# Helix, strand and loop: a minibinder for the Fe65 PID domain

The PID domain of the *Caenorhabditis elegans* Fe65 homolog posed a problem of mixed chemistry. Its binding site offered a strand edge with backbone groups free to hydrogen-bond, nonpolar surface between helix and sheet, and a border of arginines and acidic residues. A partner had to accommodate all three.

Target sequence: VRFAVRSLGWTDISEDELTAEKSSRAVNRAIVDLTTRSDIDSIPKWGDGRELIMELDDNELALLDPDSMNVIHSERIQAIRVWGVGRDNGRDFAYVSRDRGTRRFMCHVFRCDTSAKTIANTLRDIC

Starting binder, 63 residues: SLDGKPFRVMRKGGAMFFDTVEEVEKVLRKYIKDEKEREELIVIFREMSKNGWDEMSPNLDDQ

Computed backbone of the complex, before any changes:
Amino acid sequence: VRFAVRSLGWTDISEDELTAEKSSRAVNRAIVDLTTRSDIDSIPKWGDGRELIMELDDNELALLDPDSMNVIHSERIQAIRVWGVGRDNGRDFAYVSRDRGTRRFMCHVFRCDTSAKTIANTLRDIC
Amino acid sequence: SLDGKPFRVMRKGGAMFFDTVEEVEKVLRKYIKDEKEREELIVIFREMSKNGWDEMSPNLDDQ
């Protein structure tokens, strides 16, 4: 299944910022900063707000360049540890994956033309 | 109804449904064995819930 999304970027979550008190601010800062795009220089090229195609199947989440249809980024569904939908108007979708190589958590945020709930429900159904 | 609950905890074989963040945190503490990963996931889940994210679905099955 494929969805049109706008990537607002991704960031890793610092390990020492995951203490009970510091992590409040770290996770919130990562999500808020990505949605405002305040740190464009540190965002990967595919995460600068450009439109992508998100493809979900039984095993993978893939981000595709809509012009070339090349896979820019992929995740194993099992590596996605948390996902959620923005409470505001249901247009934002976020997932947190754990990178196998670095073992750090990575947060990815998207703005969706369709309801982000559809994406979240698709992930639920796959799992 | 159970289908209307805001939180889903995913695992192999199906999902569990809960009304509150506290219930989800208890389940994460019960099933995730690695103490560091467990506490990190709980913090991430709690902060996303506090900061405008709903229908969150933590996943118990990791690699």
């Amino acid at each position: 299944v494929r969805f049109a999304v706008r990537s607002l970027g991704w960031t890793d979550i610092s390990e020492d910022e995951l203490t009970a008190e510091k992590s409040s601010r770290a996770v919130n800062r990562a999500i808020v900063d990505l949605t405002t795009r305040s740190d464009i220089d540190s965002i990967p090229k595919w995460g600068d707000g450009r439109e992508l195609i998100m493809e979900l199947d039984d095993n993978e989440l893939a981000l595709l360049d809509p012009d070339s249809m090349n896979v820019i980024h992929s995740e194993r569904i099992q590596a996605i540890r948390v996902w959620g939908v923005g409470r505001d108007n249901g247009r934002d979708f976020a997932y947190v994956s754990r990178d196998r190589g670095t073992r750090r958590f990575m947060c990815h945020v998207f703005r969706c033309d369709t309801s982000a709930k559809t994406i979240a429900n698709t992930l639920r159904d796959i799992c | 109804s159970l289908d209307g609950k805001p939180f889903r905890v995913m695992r192999k074989g199906g999902a569990m449904f809960f009304d509150t963040v506290e219930e989800v945190e208890k389940v994460l503490r019960k099933y995730i064995k690695d103490e560091k990963e467990r506490e990190e996931l709980i913090v991430i889940f709690r902060e996303m819930s506090k900061n405008g994210w709903d229908e969150m679905s933590p996943n118990l099955d990791d690699q």

The binder laid its second helix across the nonpolar surface, continued through a loop, and paired its third strand with the target's sheet. All structures and binding effects were computed, not measured. Each variant was made from, and compared with, the best design so far, called the incumbent.

## The charged border

The first variant combined R8A and E40A. Both original residues faced like charges: R8, in the binder's first strand, lay against target R124, while E40, in the second helix, sat near target E15 and touched L18 and F105. Once these substitutions were adopted, the binder was predicted to bind far more tightly, and the variant became the incumbent.

A8 only grazed target R124, and A40 kept both nonpolar contacts. Relief of charge repulsion was the likely reason, although neither substitution was tested alone.

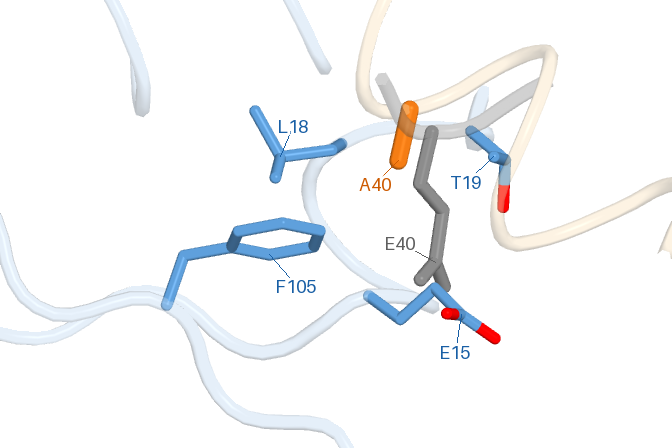
E40A, with the old side chain in gray, the new one in orange, and target E15, L18, T19 and F105 in blue. In every panel, a dashed line is a polar contact in that particular model; the text counts only contacts that most of the models share.

## The loop and the paired strand

W53F and D54Y altered the loop. W53 lay in a pocket lined by target I31, T35, G84 to G86, D92 to A94 and V109. D54 formed a salt bridge with target R87 and a backbone hydrogen bond with V85. The predicted interface was worse than the incumbent's.

F53 no longer reached target I31 or V109, and both positions lost their contacts with R87. Either substitution could have contributed.

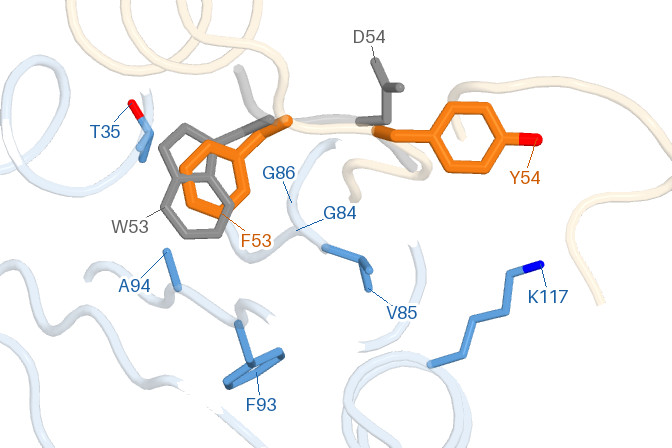
W53F and D54Y beside target T35, G84 to G86, F93 and A94.

In the third strand, S57K and N59W replaced two small polar residues, which hydrogen-bonded to target R124 and the I80 backbone, respectively. Taken as a pair, they were expected to bind the target less tightly, and they were dropped.

Backbone pairing with target W83 and R81 survived, but the R124 and I80 bonds vanished. The larger side chains apparently did not repay that loss, and K57 put a positive charge against R124.

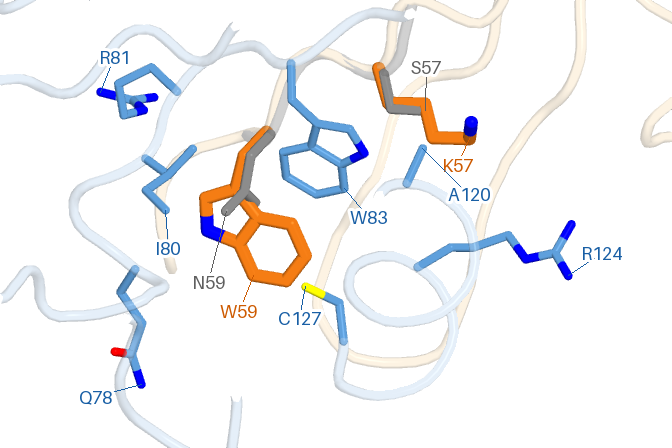
S57K and N59W with target I80, R81, W83, R124 and C127.

Three changes were then made together: S49A, W53F and E55F. Helix residue S49 bonded through its backbone to target R87, W53 filled the pocket, and loop residue E55 formed a salt bridge with target K117. The predicted outcome was essentially no change, so the incumbent stayed.

A49 made no lasting contact, F53 occupied much of the pocket, and F55 met target V82. New nonpolar contact may have offset the losses.

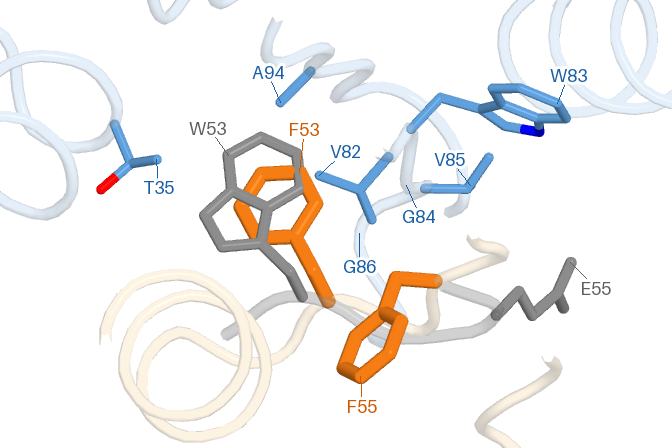
W53F and E55F with target T35, V82 to G86 and A94.

E55F next accompanied S57M and P58K. In the incumbent, E55 paired with target K117, S57 bonded to W83 and R124, and P58 brushed R81 and V82. The combination amounted to a predicted downgrade and was not kept.

F55 and M57 both touched target V82, and K58 bonded to the R81 backbone, but position 57 lost its pairing with W83. This suggested that the strand had shifted unfavorably along the target's sheet.

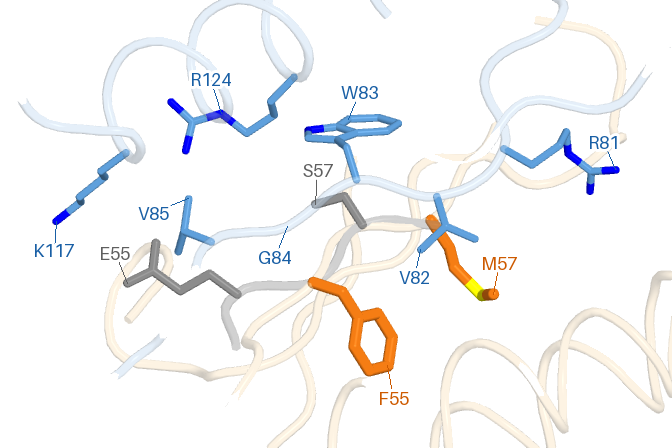
E55F and S57M near target R81 to V85, K117 and R124.

## The chain ends

L2W and E55Q replaced a leucine resting on target R124 and the glutamate paired with target K117. With both in place, the modelled binder held the target more loosely, and the incumbent stood.

W2 made only glancing contacts, while Q55 touched target V82 and lacked the salt bridge. Binder M10 also lost contact with target W83 and C127, so the cost may have been spread over several sites.

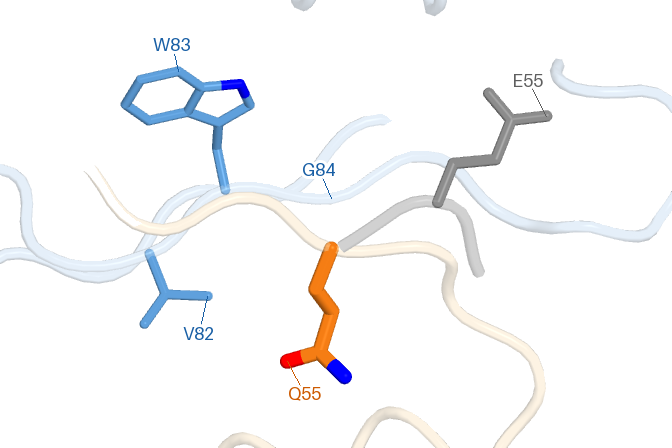
E55Q near target V82, W83 and G84, with the old binder overlaid on the new pose.

L2Q changed only the leucine that lay against target R124. Its computed interface was about equal to that of the incumbent, which was retained. Q2 scarcely reached the arginine, but binder P6 and A8 gained contacts with it, perhaps in compensation.

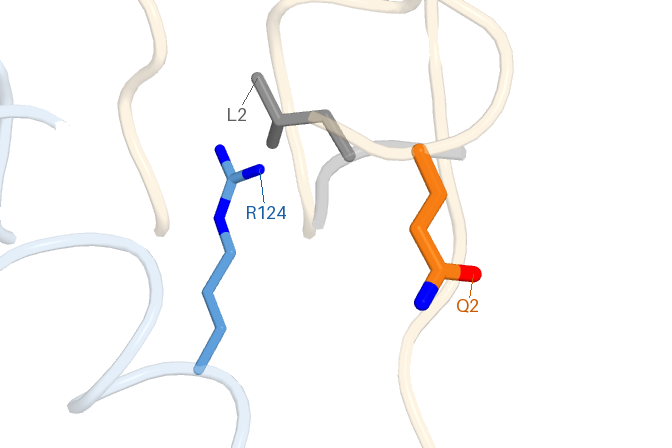
L2Q beside target R124.

At the other end of the chain, D61N replaced an aspartate in faint contact with target Q78 and R81. Taken alone, this substitution was predicted to tighten binding, and it was carried forward.

N61 merely skimmed target Q78 and C127, so the contacts did not explain the gain. Possibly a neutral amide was easier to hold near the interface than a carboxylate without a steady partner.

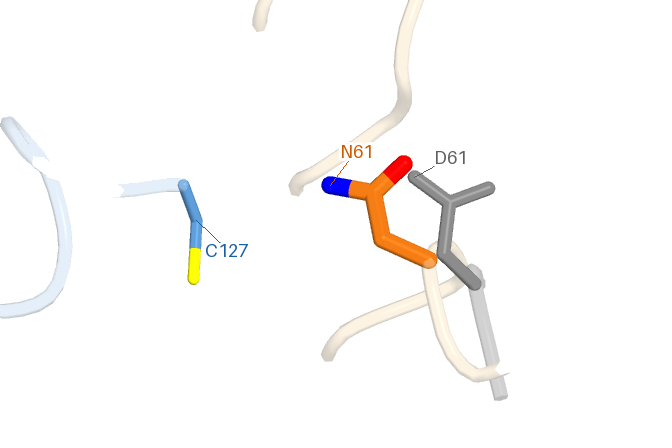
D61N near target C127.

## The pocket and its surroundings

W53G and D54W moved the tryptophan one position along, replacing both the pocket residue and the aspartate paired with target R87. The predicted result was a large decline, and the variant was set aside.

W54 took over much of the pocket, and binder E55 inherited the backbone bond to target V85. Refilling the pocket apparently required the loop to slip by one residue, which may have been costly, as may the lost salt bridge and the flexible glycine.

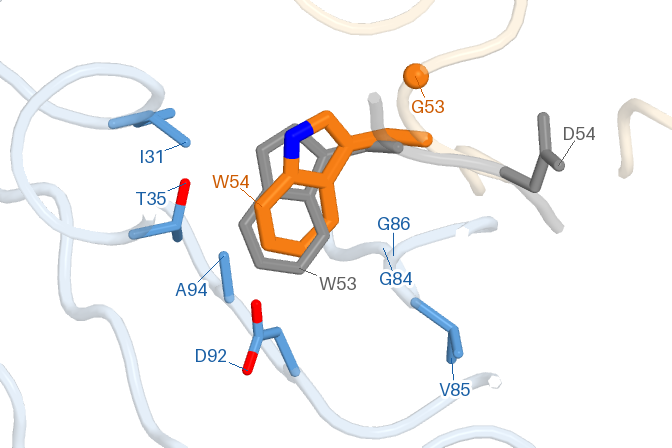
W53G and D54W among target I31, T35, G84 to G86, D92 and A94.

W53Y exchanged the pocket's indole for a phenol. It counted as a neutral substitution for predicted binding, and tryptophan stayed. Y53 retained target T35, G84, V85, D92 and A94 but lost G86, F93 and V109. A somewhat smaller aromatic side chain seemed sufficient.

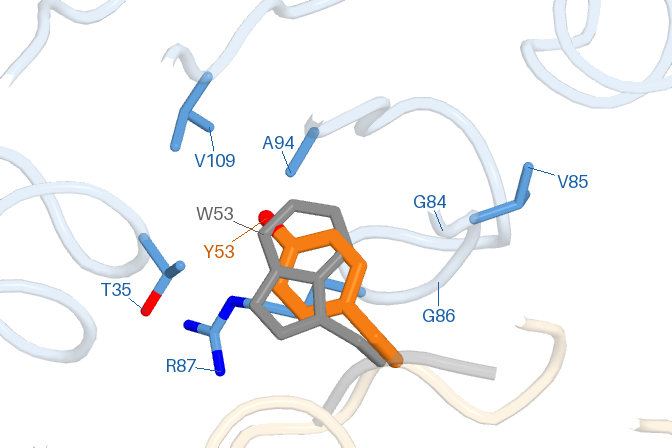
W53Y with target T35, G84 to R87, A94 and V109.

D54W on its own replaced the aspartate that contacted target V85 and R87. With this substitution, the binder was predicted to bind much as before, and the incumbent remained.

W54 kept the backbone bond to V85 and lay against R87. The salt bridge thus appeared replaceable, perhaps because an indole can pack favorably against arginine. The earlier large decline was not a property of D54W alone.

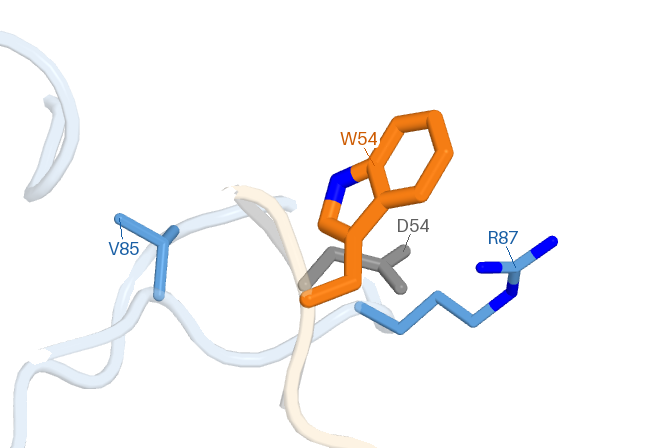
D54W beside target V85 and R87.

## Around target R124 and the strand edge

L2D put an acid in place of the leucine touching target R124. The modelled interface was worse than the incumbent's, and leucine was kept.

D2 hardly touched the arginine and formed no salt bridge. Because glutamine had given up the same packing without penalty, an unpaired charge was a plausible cause, though the contacts did not settle it.

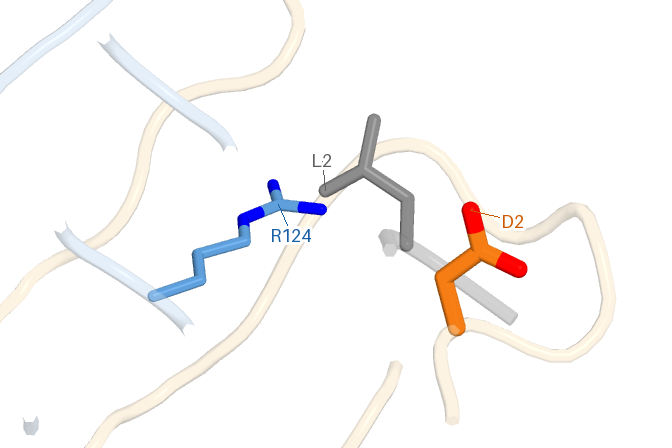
L2D beside target R124.

F17Y, S49A and P58A came together. F17, in the second strand, had no stable target contact, S49 bonded through its backbone to target R87, and P58 rested on target V82. Taken as a whole, the variant was expected to bind more tightly, and it became the incumbent.

Y17 grazed target R124, A49 kept the R87 bond, and A58 only brushed R81 and V82. Meanwhile binder I44 reached V82, and the backbones of binder P6 and M56 bonded to R124. Alanine may have steadied the helix, or removing proline may have eased the strand, but no substitution could be credited individually.

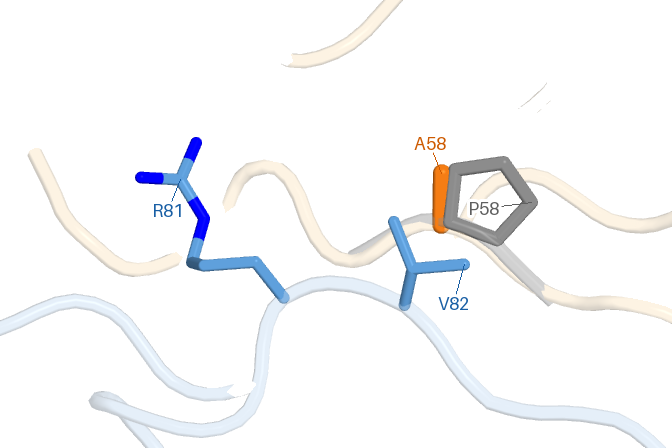
P58A next to target R81 and V82.

D54Y and S57M replaced the aspartate paired with target R87 and the serine hydrogen-bonded to target R124. The computed outcome was a slight decline, and neither was kept.

Both positions preserved their backbone pairing. Y54 lay along target V85 to R87, and M57 against W83, A120 and R124. The added packing seemed to fall just short of replacing the polar interactions.

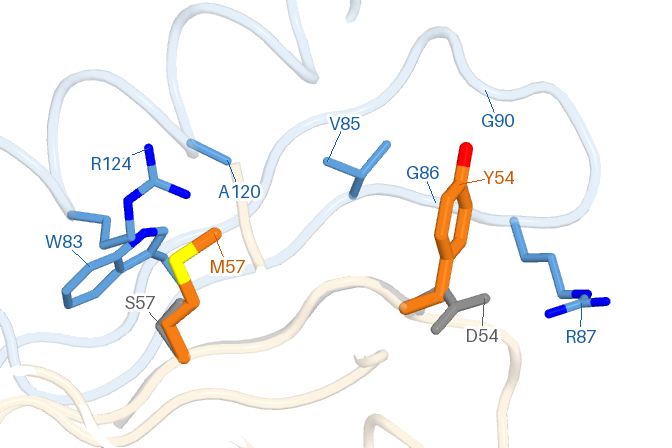
D54Y and S57M with target W83, V85 to R87, A120 and R124.

## The pocket and outlying contacts

F7Y, W53G and A58I changed the pocket tryptophan and two lightly engaged strand residues, F7 near target R124 and A58 near target R81 and V82. The set was a downgrade to predicted binding and was discarded.

Y7 had no persistent contact, I58 met target V82, and G53 retained only a trace of contact with V85. The emptied pocket was the likeliest cause, although it was not isolated.

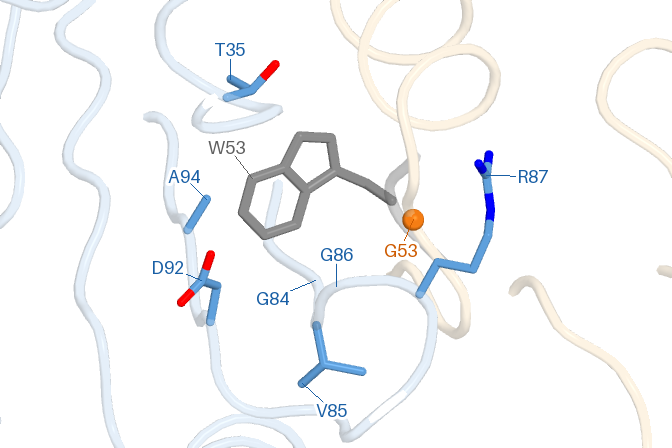
W53G among target T35, G84 to R87, D92 and A94.

D34E and S57P altered a loop aspartate, paired with target R103 but close to E15, and the serine bonded to target W83 and R124. Once they were introduced, the binder was expected to bind about as before, so the incumbent stayed.

E34 kept the salt bridge without the nearby like charge. P57 lost the R124 bond but still paired with the W83 backbone, presumably through its carbonyl, since proline has no amide hydrogen. Small gains and losses may have cancelled.

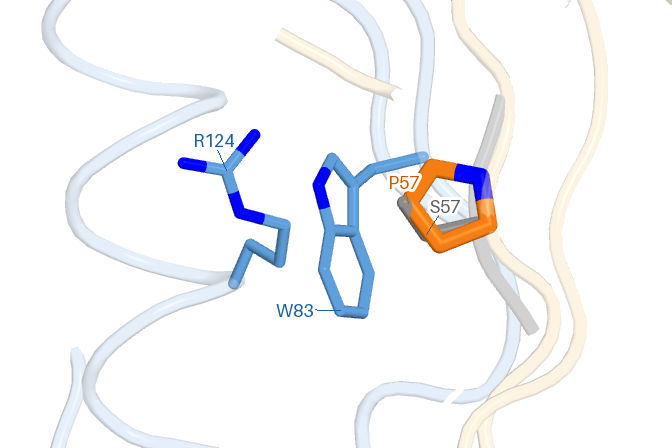
S57P beside target W83 and R124.

W53A and N61D shortened the pocket residue and restored the acid where asparagine had skimmed target Q78 and C127. The predicted interface was worse than the incumbent's.

A53 barely reached target V85 to R87, while D61 gained a backbone hydrogen bond to target R81. Both substitutions probably contributed, since one vacated the pocket and the other reversed an earlier gain.

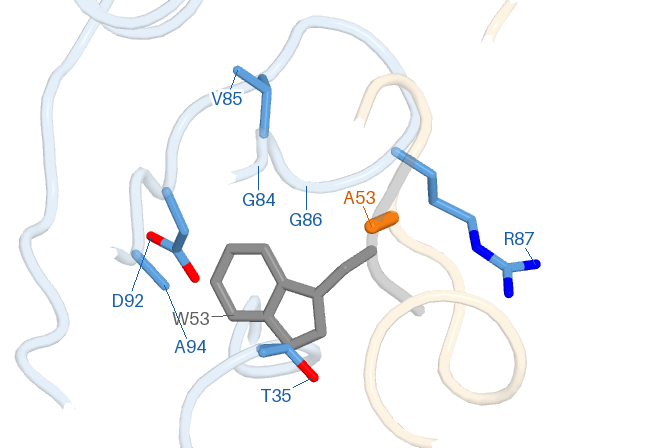
W53A among target T35, G84 to R87, D92 and A94.

## The interface as a whole

The best design carried R8A, F17Y, E40A, S49A, P58A and D61N. Its predicted binding was far better than that of the starting design, and its interface was modelled with confidence.

Final sequence: SLDGKPFAVMRKGGAMYFDTVEEVEKVLRKYIKDEKEREALIVIFREMAKNGWDEMSANLNDQ

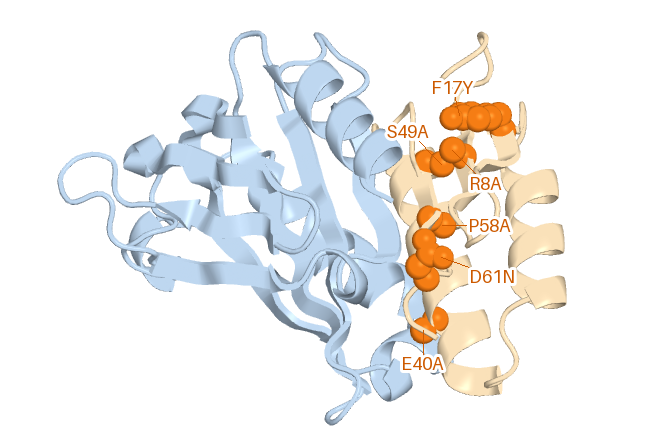
The final complex, with the target in pale blue, the binder in pale orange and the substituted side chains as orange spheres.

The predictions favored an aromatic side chain at binder position 53, in the pocket between target T35 and the sheet. Tryptophan and tyrosine served about equally, phenylalanine gave mixed results in combinations, and every variant with glycine or alanine there fared worse. They also favored keeping binder positions 54, 57 and 59 paired with the backbones of target V85, W83 and R81. Aspartate, serine and asparagine suited these positions. Position 54 tolerated tryptophan, whereas no combination that placed a long or bulky residue at 57 or 59 helped.

Along the helix, binder L41, I44 and M48 covered nonpolar surface that included target F105, V96 and I31. Binder E37 and D62 paired with target R81 and R98, although none of these five binder residues was varied. At the border, the predictions favored alanines at 8 and 40, a neutral amide at 61, and Y17, A49 and A58 as a set. They disfavored like charges near target R124 and E15, acids without a steady partner at the chain ends, and changes that emptied the pocket or shifted the backbone pairing.